# Changing a nanobody against a ThuA-like domain-containing protein

The surface that this nanobody covered on its target, a ThuA-like domain-containing protein, was built mostly from loops. It mixed acidic side chains and arginines with prolines and aromatic rings, offering both polar partners and places to pack. Every structure and every effect on binding described here was computed, not measured.

Target sequence: MFRIAVYCIDSKLGYGGSILKLLVLSGGRHPYEESTPLLEQFLIGAGHEVLVTEDASVLCDKKKMAGFDSLVFNTRRENLPDFAELAFSKAEQESVTEYISNGGGFVCLHISTCVTDTWPEYHDITGGGWITGTSFHPPYGNFTVNVSNPSHEAVLGIEDFNTDDELYMGLAIKDGNDVFITGTAGEGTYPWGPDRSPTFMPAGTFPLGWTRPFGKGKVFVLLLGHDGKSFESPQFQQMVLNGINIVNS

Starting nanobody: EVQLVESGGRLVRTGGSLRLSCAASGRIRGEDLIGWFRQAPGKEREVVASIQWGSGKTWHADFVKGRFTISRDNAKNTVYLQMNSLKPEDTAVYYCAADSGGHGWDYGYDEWGQGTQVTVSS

The predicted pose of the binder on its target:
């Protein structure tokens, strides 16, 4: 239990306030000890009920899942040969697909878009994202996030801002995404991959967030969110909160 | 950049115990893996155990499960390998390595120590 949350939990209640029940799946090879506590904190601060877990088997408990309005992924799920097995089981994959297809809301953050060979259909849900072995990014650093669609509900109250994060490139982006932010990078050559070979990375403008339908459900993807510093951004936090509202509207 | 220095390798008898240390200097990030590898004469290098720095989550190869334990001490920037119930087939040079920066994946250990010899005699 968060000690801070005990004293502040009711500050967001008012007429017409939407209190949602959220399941946050966390864990894997990212600084989730930094980012997930911040995520939980601002979701609770907005009045939501939040359960955080690293145990993906909860996704297969249909009775428990029916009690949640939305699923939030802040997790890196890859089948890594020399680390704890975190890839979704077939049953977990089917449960996520069913939950969203039947109208559950889905928020997918940053590397949580990672697709593996055991679940090649995952990007049909998310609309694209990280592809292990193919995707890349320049070094973690400061860059400008541009609001590319100011009328999109995800960016309500948000203008262009600077962030510290990883700008994802080399993604397989599907049709049907309603993109609301982009990032622009100049070209550069950076060490990348297992041998840290100099790797050319192109200049361009890259999508960083979108919404899309999946079955009866709605999906919100935000490619930002590497670590605690990324999650401390007021604009990041507001976009996630807006995304929660979108996928439950 | 991370620099790694192993210590603690020596001659021990079959059934004995030994603790290896890997002192790290430089920046270690929460997502980084620190691992122990070994290479016996005429064999390929193989992963023994690994630990994710930030979370403390560990992995051990099946051939050492129940006998070896990886651990870390964040205050000392040090990773340990506790080796129990040693067998002659554990004789090898043991290396500490880091997969620094998340740029790597299943073959991305890119910072290596110089190794420490472990010899297990009958």
């Amino acid at each position: 239990m968060f000690r801070i949350a005990v004293y502040c939990i009711d500050s967001k209640l008012g007429y017409g306030g939407s209190i949602l029940k959220l399941l946050v799946l966390s864990g894997g090879r990212h600084p989730y000890e930094e980012s997930t506590p911040l995520l939980e904190q601002f979701l609770i601060g907005a009045g939501h009920e939040v359960l955080v877990t690293e145990d993906a088997s909860v996704l297969c408990d249909k009775k428990k899942m029916a009690g949640f309005d939305s699923l939030v992924f802040n997790t890196r799920r890859e089948n890594l040969p020399d680390f704890a097995e975190l890839a979704f089981s077939k049953a977990e994959q089917e449960s996520v697909t069913e939950y969203i297809s039947n109208g559950g809301g889905f928020v997918c953050l940053h590397i949580s878009t990672c697709v593996t060979d055991t679940w090649p259909e995952y990007h049909d849900i998310t609309g694209g994202g990280w592809i292990t072995g193919t995707s890349f990014h320049p070094p973690y650093g400061n860059f400008t996030v541009n609001v590319s669609n100011p009328s999109h509900e995800a960016v309500l109250g948000i203008e262009d801002f600077n962030t510290d994060d990883e700008l994802y490139m080399g993604l397989a982006i599907k049709d049907g995404n309603d993109v609301f932010i982009t990032g622009t990078a100049g070209e550069g050559t950076y060490p990348w991959g297992p041998d840290r070979s100099p790797t050319f990375m192109p200049a361009g403008t890259f999508p960083l967030g979108w919404t899309r339908p999946f079955g009866k459900g709605k999906v919100f993807v935000l490619l930002l969110g590497h670590d605690g510093k990324s999650f401390e951004s007021p604009q990041f936090q507001q976009m996630v909160l807006n995304g929660i509202n979108i996928v439950n509207s | 950049e991370v620099q790694l220095v192993e210590s603690g390798g020596r001659l021990v008898r079959t059934g004995g115990s030994l603790r290896l240390s890997c002192a790290a200097s430089g920046r270690i990030r929460g997502e980084d893996l620190i691992g122990w590898f070994r290479q016996a004469p005429g064999k390929e290098r193989e992963v023994v155990a690994s630990i994710q720095w930030g979370s403390g989550k560990t992995w051990h190869a099946d051939f050492v499960k129940g006998r070896f334990t990886i651990s870390r001490d964040n205050a000392k920037n040090t990773v340990y390998l506790q080796m129990n119930s040693l067998k002659p087939e554990d004789t090898a040079v043991y290396y500490c390595a880091a997969d620094s920066g998340g740029h790597g994946w299943d073959y991305g250990y890119d910072e290596w120590g110089q190794g420490t010899q472990v010899t297990v005699s009958s």

Numbering is sequential along each chain and follows no antibody scheme. Each variant was compared with the baseline, the best design up to that point. The first baseline, the starting nanobody, could not be placed reliably on the target.

## Gly30→Ser

The change Gly30→Ser in CDR1 made the modelled interaction stronger. The nanobody now took up a defined position, with the serine against target Pro31 and hydrogen-bonded to target Glu33. A small hydroxyl-bearing side chain probably suited this spot because it could reach the carboxylate without crowding the proline. This variant became the baseline.

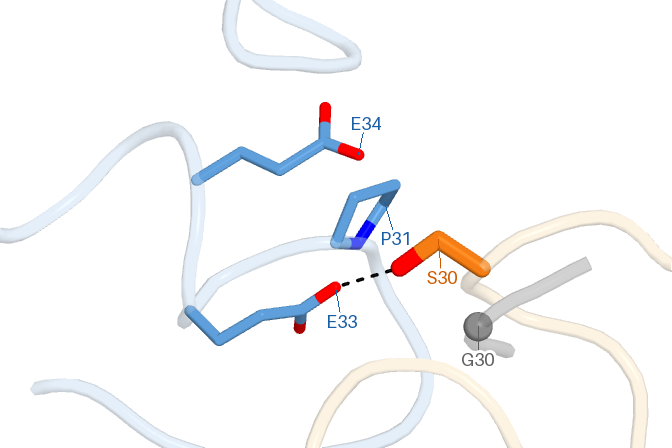
Gly30→Ser is shown with the old residue in gray, the new in orange, and target Pro31, Glu33 and Glu34 in blue. Dashes in these pictures mark polar contacts in a single prediction; the discussion ignores those that don't recur across predictions.

## Asp106→Gly/Asp110→Gln

Predicted affinity was higher with Asp106→Gly/Asp110→Gln in CDR3. Asp106 had made a backbone hydrogen bond to target Arg29 and a salt bridge with target Arg76, but had also lain near the like charge of target Glu78. Glycine kept no lasting contact, while position 110 went from grazing target Arg196 to grazing target Pro194. Relief of charge repulsion may have outweighed the lost bonds, although neither change was tested alone. Both were kept.

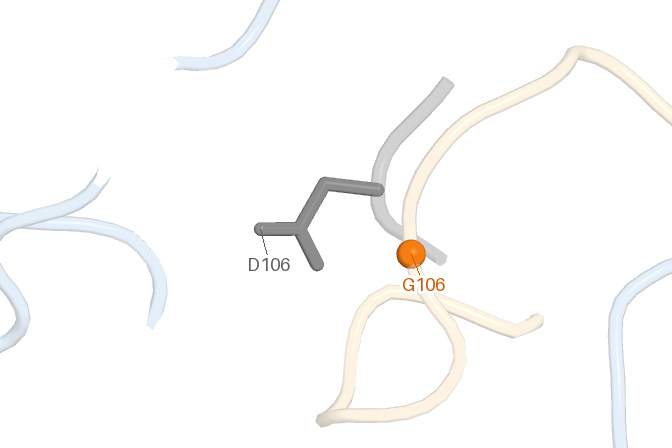
Asp106→Gly is shown with the old binder laid onto the new pose and no target residue near enough to draw.

## Gly54→Asn/Gln110→Ser

Gly54→Asn/Gln110→Ser was far inferior by the score and was discarded. Gly54 in CDR2 had only brushed target Glu33, as Gln110 had target Pro194, yet the variant had no reliable binding position. Such light contacts did not explain so large a loss.

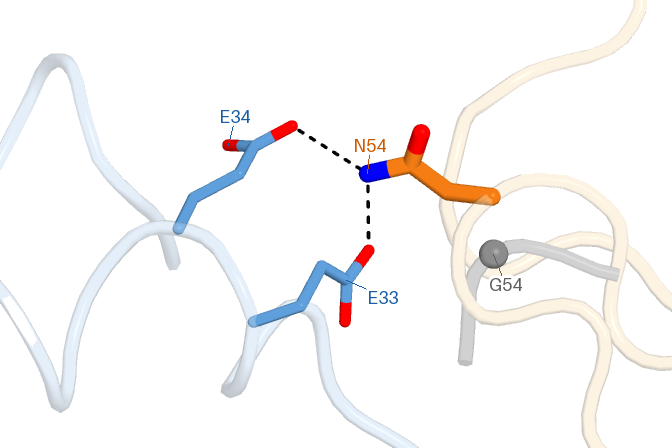
Gly54→Asn appears beside target Glu33 and Glu34.

## Arg29→Leu/Glu31→Ser

With Arg29→Leu/Glu31→Ser in CDR1, the modelled interaction got much weaker, and the baseline stood. The binder's Arg29 had made no persistent contact. Its Glu31, however, had rested against the target's Arg29 and His30, with a backbone hydrogen bond to that arginine. The variant could not be placed with confidence, perhaps because serine was too short to preserve this packing, though the leucine may also have disturbed the loop.

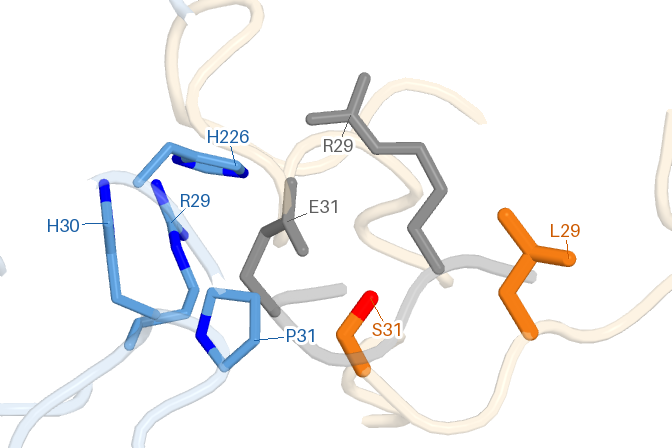
Arg29→Leu/Glu31→Ser is drawn with target Arg29, His30, Pro31 and His226.

## Ser50→Ala/Trp105→Gly/Tyr107→Arg

Ser50→Ala/Trp105→Gly/Tyr107→Arg raised predicted affinity and was carried forward. In CDR2, Ser50 had leaned on target Asp82. In CDR3, Trp105 had covered target Trp192, Gly193 and Pro194, and Tyr107 had lain against target Leu80 and Pro81. Their replacements merely skimmed target Phe83, Gly133 and Pro194, respectively.

The gains came elsewhere: binder Val47 settled against target Asp82 and Phe83, and binder Trp59 against target Leu80. Removing bulky rings from CDR3 may have let the framework and CDR2 sit more closely on this loop.

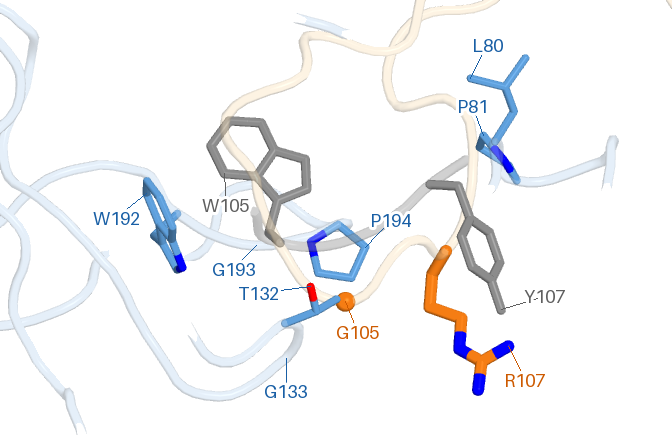
Trp105→Gly/Tyr107→Arg is shown among target residues including Leu80, Pro81, Gly133, Trp192 and Pro194.

## Gln52→Ile/Gln110→Asp

Predicted affinity was lower for Gln52→Ile/Gln110→Asp, so neither change was kept. Gln52 in CDR2 had packed against target Arg29 and hydrogen-bonded to the backbone of target His30. Isoleucine retained the packing and added target Phe83, but its hydrocarbon side chain could not make the bond. Asp110 only grazed target Pro194 and Arg196, where glutamine had by now sat closely.

Among other shifts, binder Glu31 lost its backbone bond to target Arg29, while binder Trp59 gained a bond to the backbone of target Asp82. The new contacts apparently did not repay the losses.

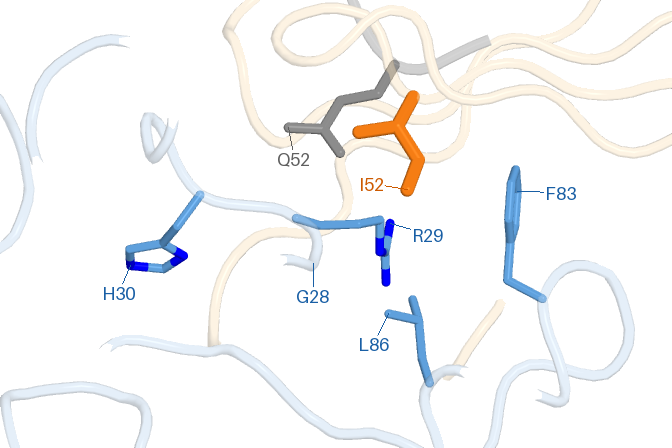
Gln52→Ile is shown near target Arg29, His30 and Phe83.

## Ser30→Asn/Glu31→Tyr/Gly105→Thr

The variant Ser30→Asn/Glu31→Tyr/Gly105→Thr scored far below the baseline and was set aside. Ser30 had engaged target Pro31 and Glu33, Glu31 had hydrogen-bonded to target Arg29 and His226, and Gly105 had just reached target Gly133. No dependable pose remained. Larger side chains may have overfilled the CDR1 contact area, but the threonine's share could not be separated.

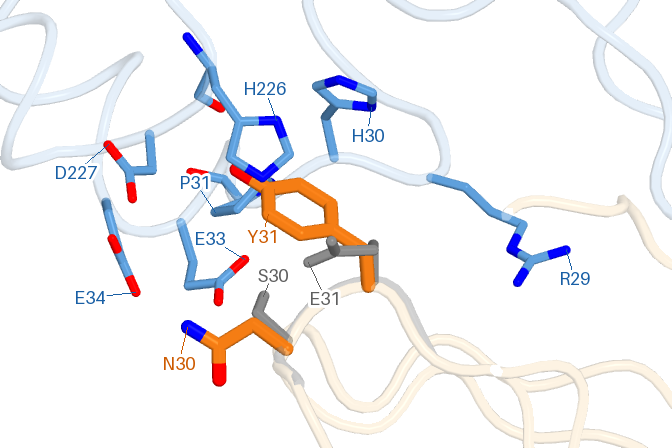
Ser30→Asn/Glu31→Tyr is laid onto the earlier pose, near target Arg29, His30, Pro31, Glu33 and His226.

## Arg107→Tyr

Restoring tyrosine through Arg107→Tyr weakened the modelled interaction, so arginine stayed. The arginine had only brushed target Pro194, whereas tyrosine hydrogen-bonded to target Arg76 and lay against target Leu80. Elsewhere, despite some new packing, binder Val47 lost target Phe83, and binder Trp59 lost target Leu80 and Glu85.

This single change isolated a preference for arginine over tyrosine. It also showed that a residue could gain contacts while the design lost ground, possibly by displacing other parts of the interface.

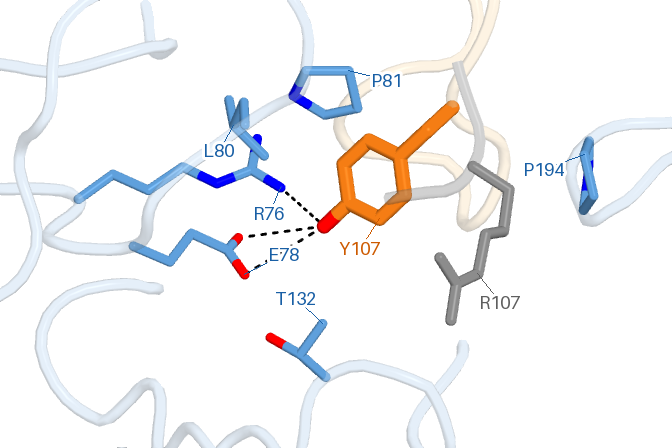
Arg107→Tyr appears with target Arg76, Glu78, Leu80, Pro81 and Pro194.

## Gly108→Ala/Tyr109→Thr

Gly108→Ala/Tyr109→Thr in CDR3 gave much lower predicted affinity and was dropped. Both original residues had met target Pro81, the glycine lightly and the tyrosine closely. Both replacements met target Pro194 instead, with threonine hydrogen-bonding to its backbone, and binder Gln52 lost its packing against target Arg29. Aromatic rings stack well on proline, so losing the tyrosine may have mattered, as may losing glycine's flexibility.

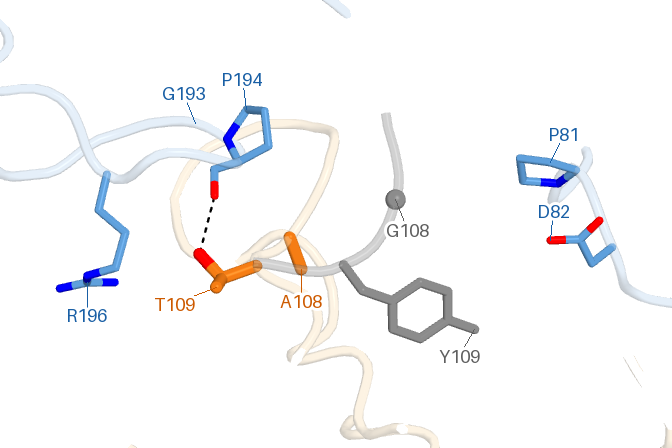
Gly108→Ala/Tyr109→Thr is drawn with target Pro81, Asp82, Gly193, Pro194 and Arg196.

## Ser30→Asn/Trp59→Met

The modelled interaction was much weaker after Ser30→Asn/Trp59→Met, leaving the baseline in place. Asparagine hydrogen-bonded to target Glu33 and Glu34 but gave up serine's fit against target Pro31. In CDR2, Trp59 had spread over target Leu80, Phe83 and Glu85 and hydrogen-bonded to the last, whereas methionine lay only against target Asp82. Methionine lacks the broad ring and its NH donor, which plausibly contributed to the loss.

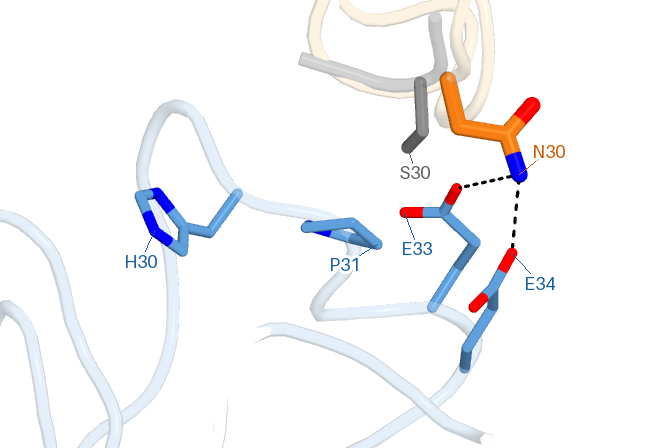
Ser30→Asn is shown beside target His30, Pro31, Glu33 and Glu34.

## Ser55→His/His103→Ile/Gln110→Asn

By the score, Ser55→His/His103→Ile/Gln110→Asn was far inferior, and it was not retained. Position 55 in CDR2 traded a faint touch on target Glu33 for a hydrogen bond to target Glu54. Position 103 in CDR3 went from grazing target Trp192 to packing against target His137. The shorter Asn110 lost glutamine's close fit on target Pro194 and Arg196, only skimming the proline. These mixed shifts did not account for the size of the drop.

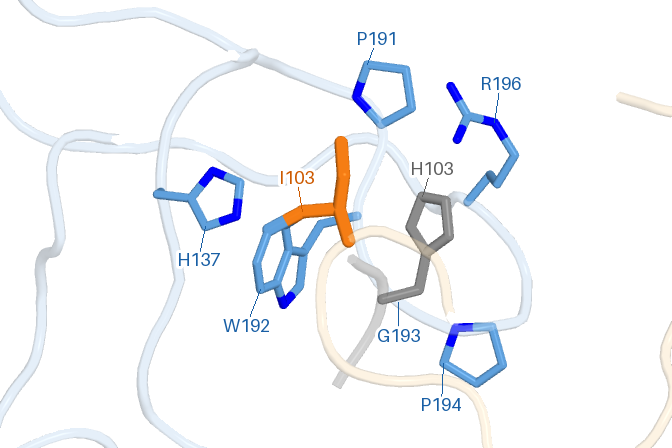
His103→Ile is shown among target residues including His137, Trp192 and Pro194.

## Ala50→Ser/Ser100→Gln

Ala50→Ser/Ser100→Gln strengthened the modelled interaction and became the baseline. Alanine had lightly touched target Phe83, whereas the restored serine hydrogen-bonded to the backbone of target Asp82. In CDR3, Gln100 just reached target Arg196, where serine had made no steady contact. Binder Leu33 and Gln52 closed onto target Phe83, while binder Val47 and Trp59 gave up some packing. The added hydroxyl offered a reasonable explanation, but either change could have driven the gain.

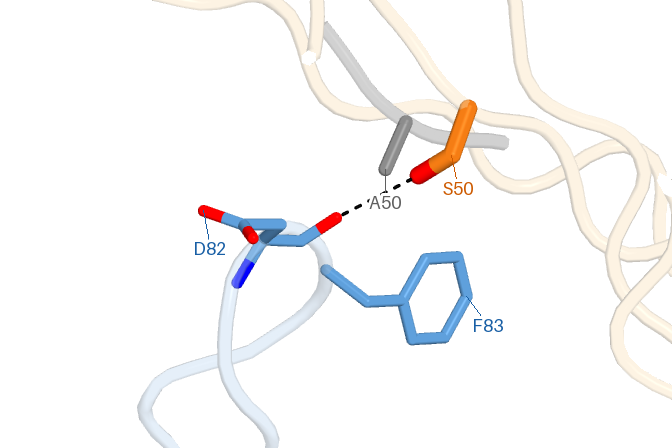
Ala50→Ser appears next to target Asp82 and Phe83.

## Glu31→Asn/Leu33→Asp/Lys57→Arg

Predicted affinity fell steeply with Glu31→Asn/Leu33→Asp/Lys57→Arg, and the baseline was unchanged. Glu31 had held target Arg29, His30, Pro31 and His226. Leu33, also in CDR1, had nestled against target Arg29 and Phe83, and Lys57 in CDR2 had formed a salt bridge with target Glu54. The variant had no trustworthy placement. Putting a carboxylate against a phenyl ring was a likely cost, although the other changes may have added to it.

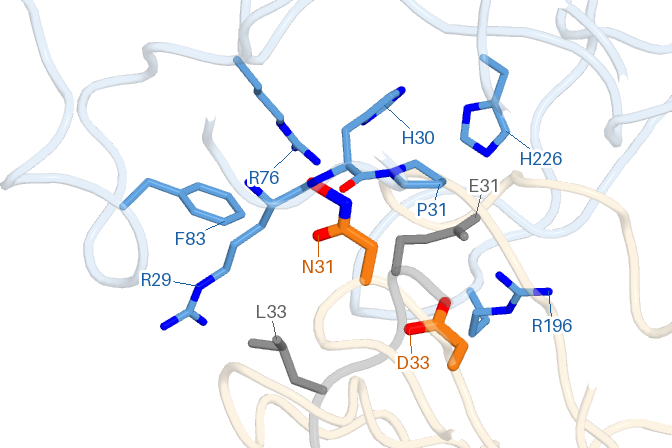
Glu31→Asn/Leu33→Asp is drawn with target Arg29, His30, Pro31, Phe83 and His226.

## Ser30→Ile/Gln110→Tyr

Ser30→Ile/Gln110→Tyr made the modelled interaction far weaker and was discarded. Isoleucine lay against target Pro31 and Glu34 but could not supply serine's hydrogen bond to target Glu33. Gln110 had bonded to the backbone of target Pro194 and packed against target Arg196, whereas tyrosine only brushed them. Binder Ser50 and Gln52 also lost their bonds to the target backbone, suggesting that the added bulk unsettled the wider polar network.

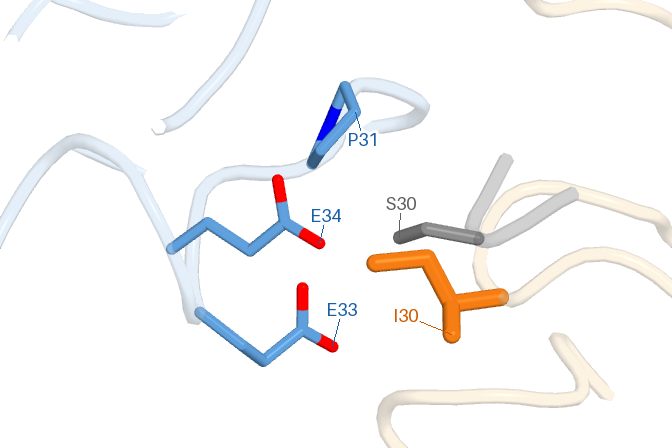
Ser30→Ile is shown with target Pro31, Glu33 and Glu34.

## Ser30→Tyr/Gly104→His

For Ser30→Tyr/Gly104→His, predicted affinity was much lower, so the baseline stayed. Ser30 had fitted against target Pro31 and bonded to target Glu33, and Gly104 in CDR3 had skimmed target Gly193 and Pro194. With rings at both positions, the nanobody could not be positioned reliably, perhaps because one or both sites lacked room.

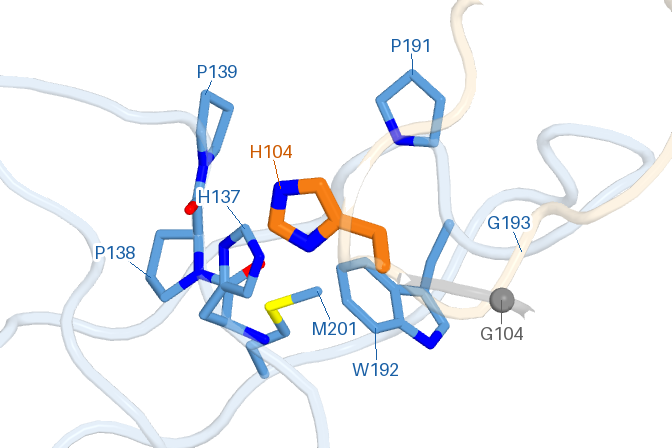
Gly104→His is laid onto the earlier pose, near target His137, Pro191, Trp192 and Gly193.

## The resulting design and what the target wanted

The best design overall was the variant produced by Ala50→Ser/Ser100→Gln, which was far superior to the start by the score. With position 50 back to serine, its net changes were Gly30→Ser/Ser100→Gln/Trp105→Gly/Asp106→Gly/Tyr107→Arg/Asp110→Gln, and its interface was predicted with confidence.

Final nanobody: EVQLVESGGRLVRTGGSLRLSCAASGRIRSEDLIGWFRQAPGKEREVVASIQWGSGKTWHADFVKGRFTISRDNAKNTVYLQMNSLKPEDTAVYYCAADQGGHGGGRGYQEWGQGTQVTVSS

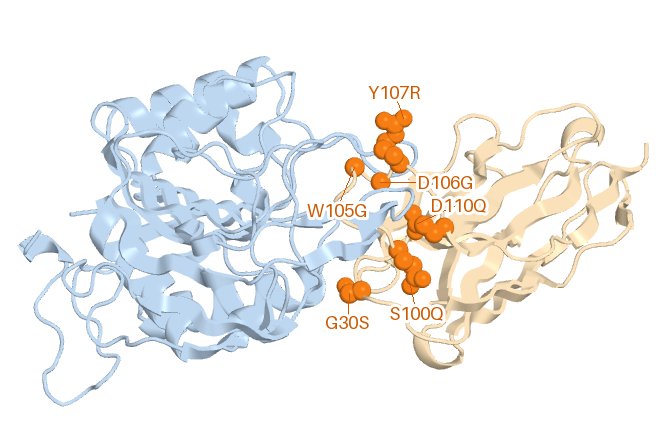
The whole complex is shown with the target in pale blue, the binder in pale orange, and side chains that differ from the start as orange spheres.

The predictions favored a close, polar fit along the target stretch from Arg29 to Glu33. On the binder, this meant a small hydrogen-bonding serine at 30, glutamate at 31 and glutamine at 52. Around target Asp82 and Phe83, they favored hydrophobic packing from binder Leu33, Val47 and Trp59, with a hydroxyl at 50. In CDR3, they favored arginine over tyrosine at 107, glutamine at 110 to reach target Pro194 and Arg196, and glycines at 104 to 106.

In the final model, binder His103 sat among target His30, Ile111, Trp130, His137 and Tyr168 and hydrogen-bonded to target His137 and Glu166, a setting suited to a polar ring. Salt bridges joined binder Asp99 to target Arg29, binder Lys57 to target Glu54, and binder Glu1 and Glu111 to target Arg196.

The predictions disfavored designs with bulk at binder positions 30 or 104, a charge at 33, a replacement for Glu31 or Gln110, or no aromatic ring at 59 or 109. Only serine over glycine at 30 and arginine over tyrosine at 107 were isolated by single changes, and the other preferences were inferred from grouped changes and modelled contacts.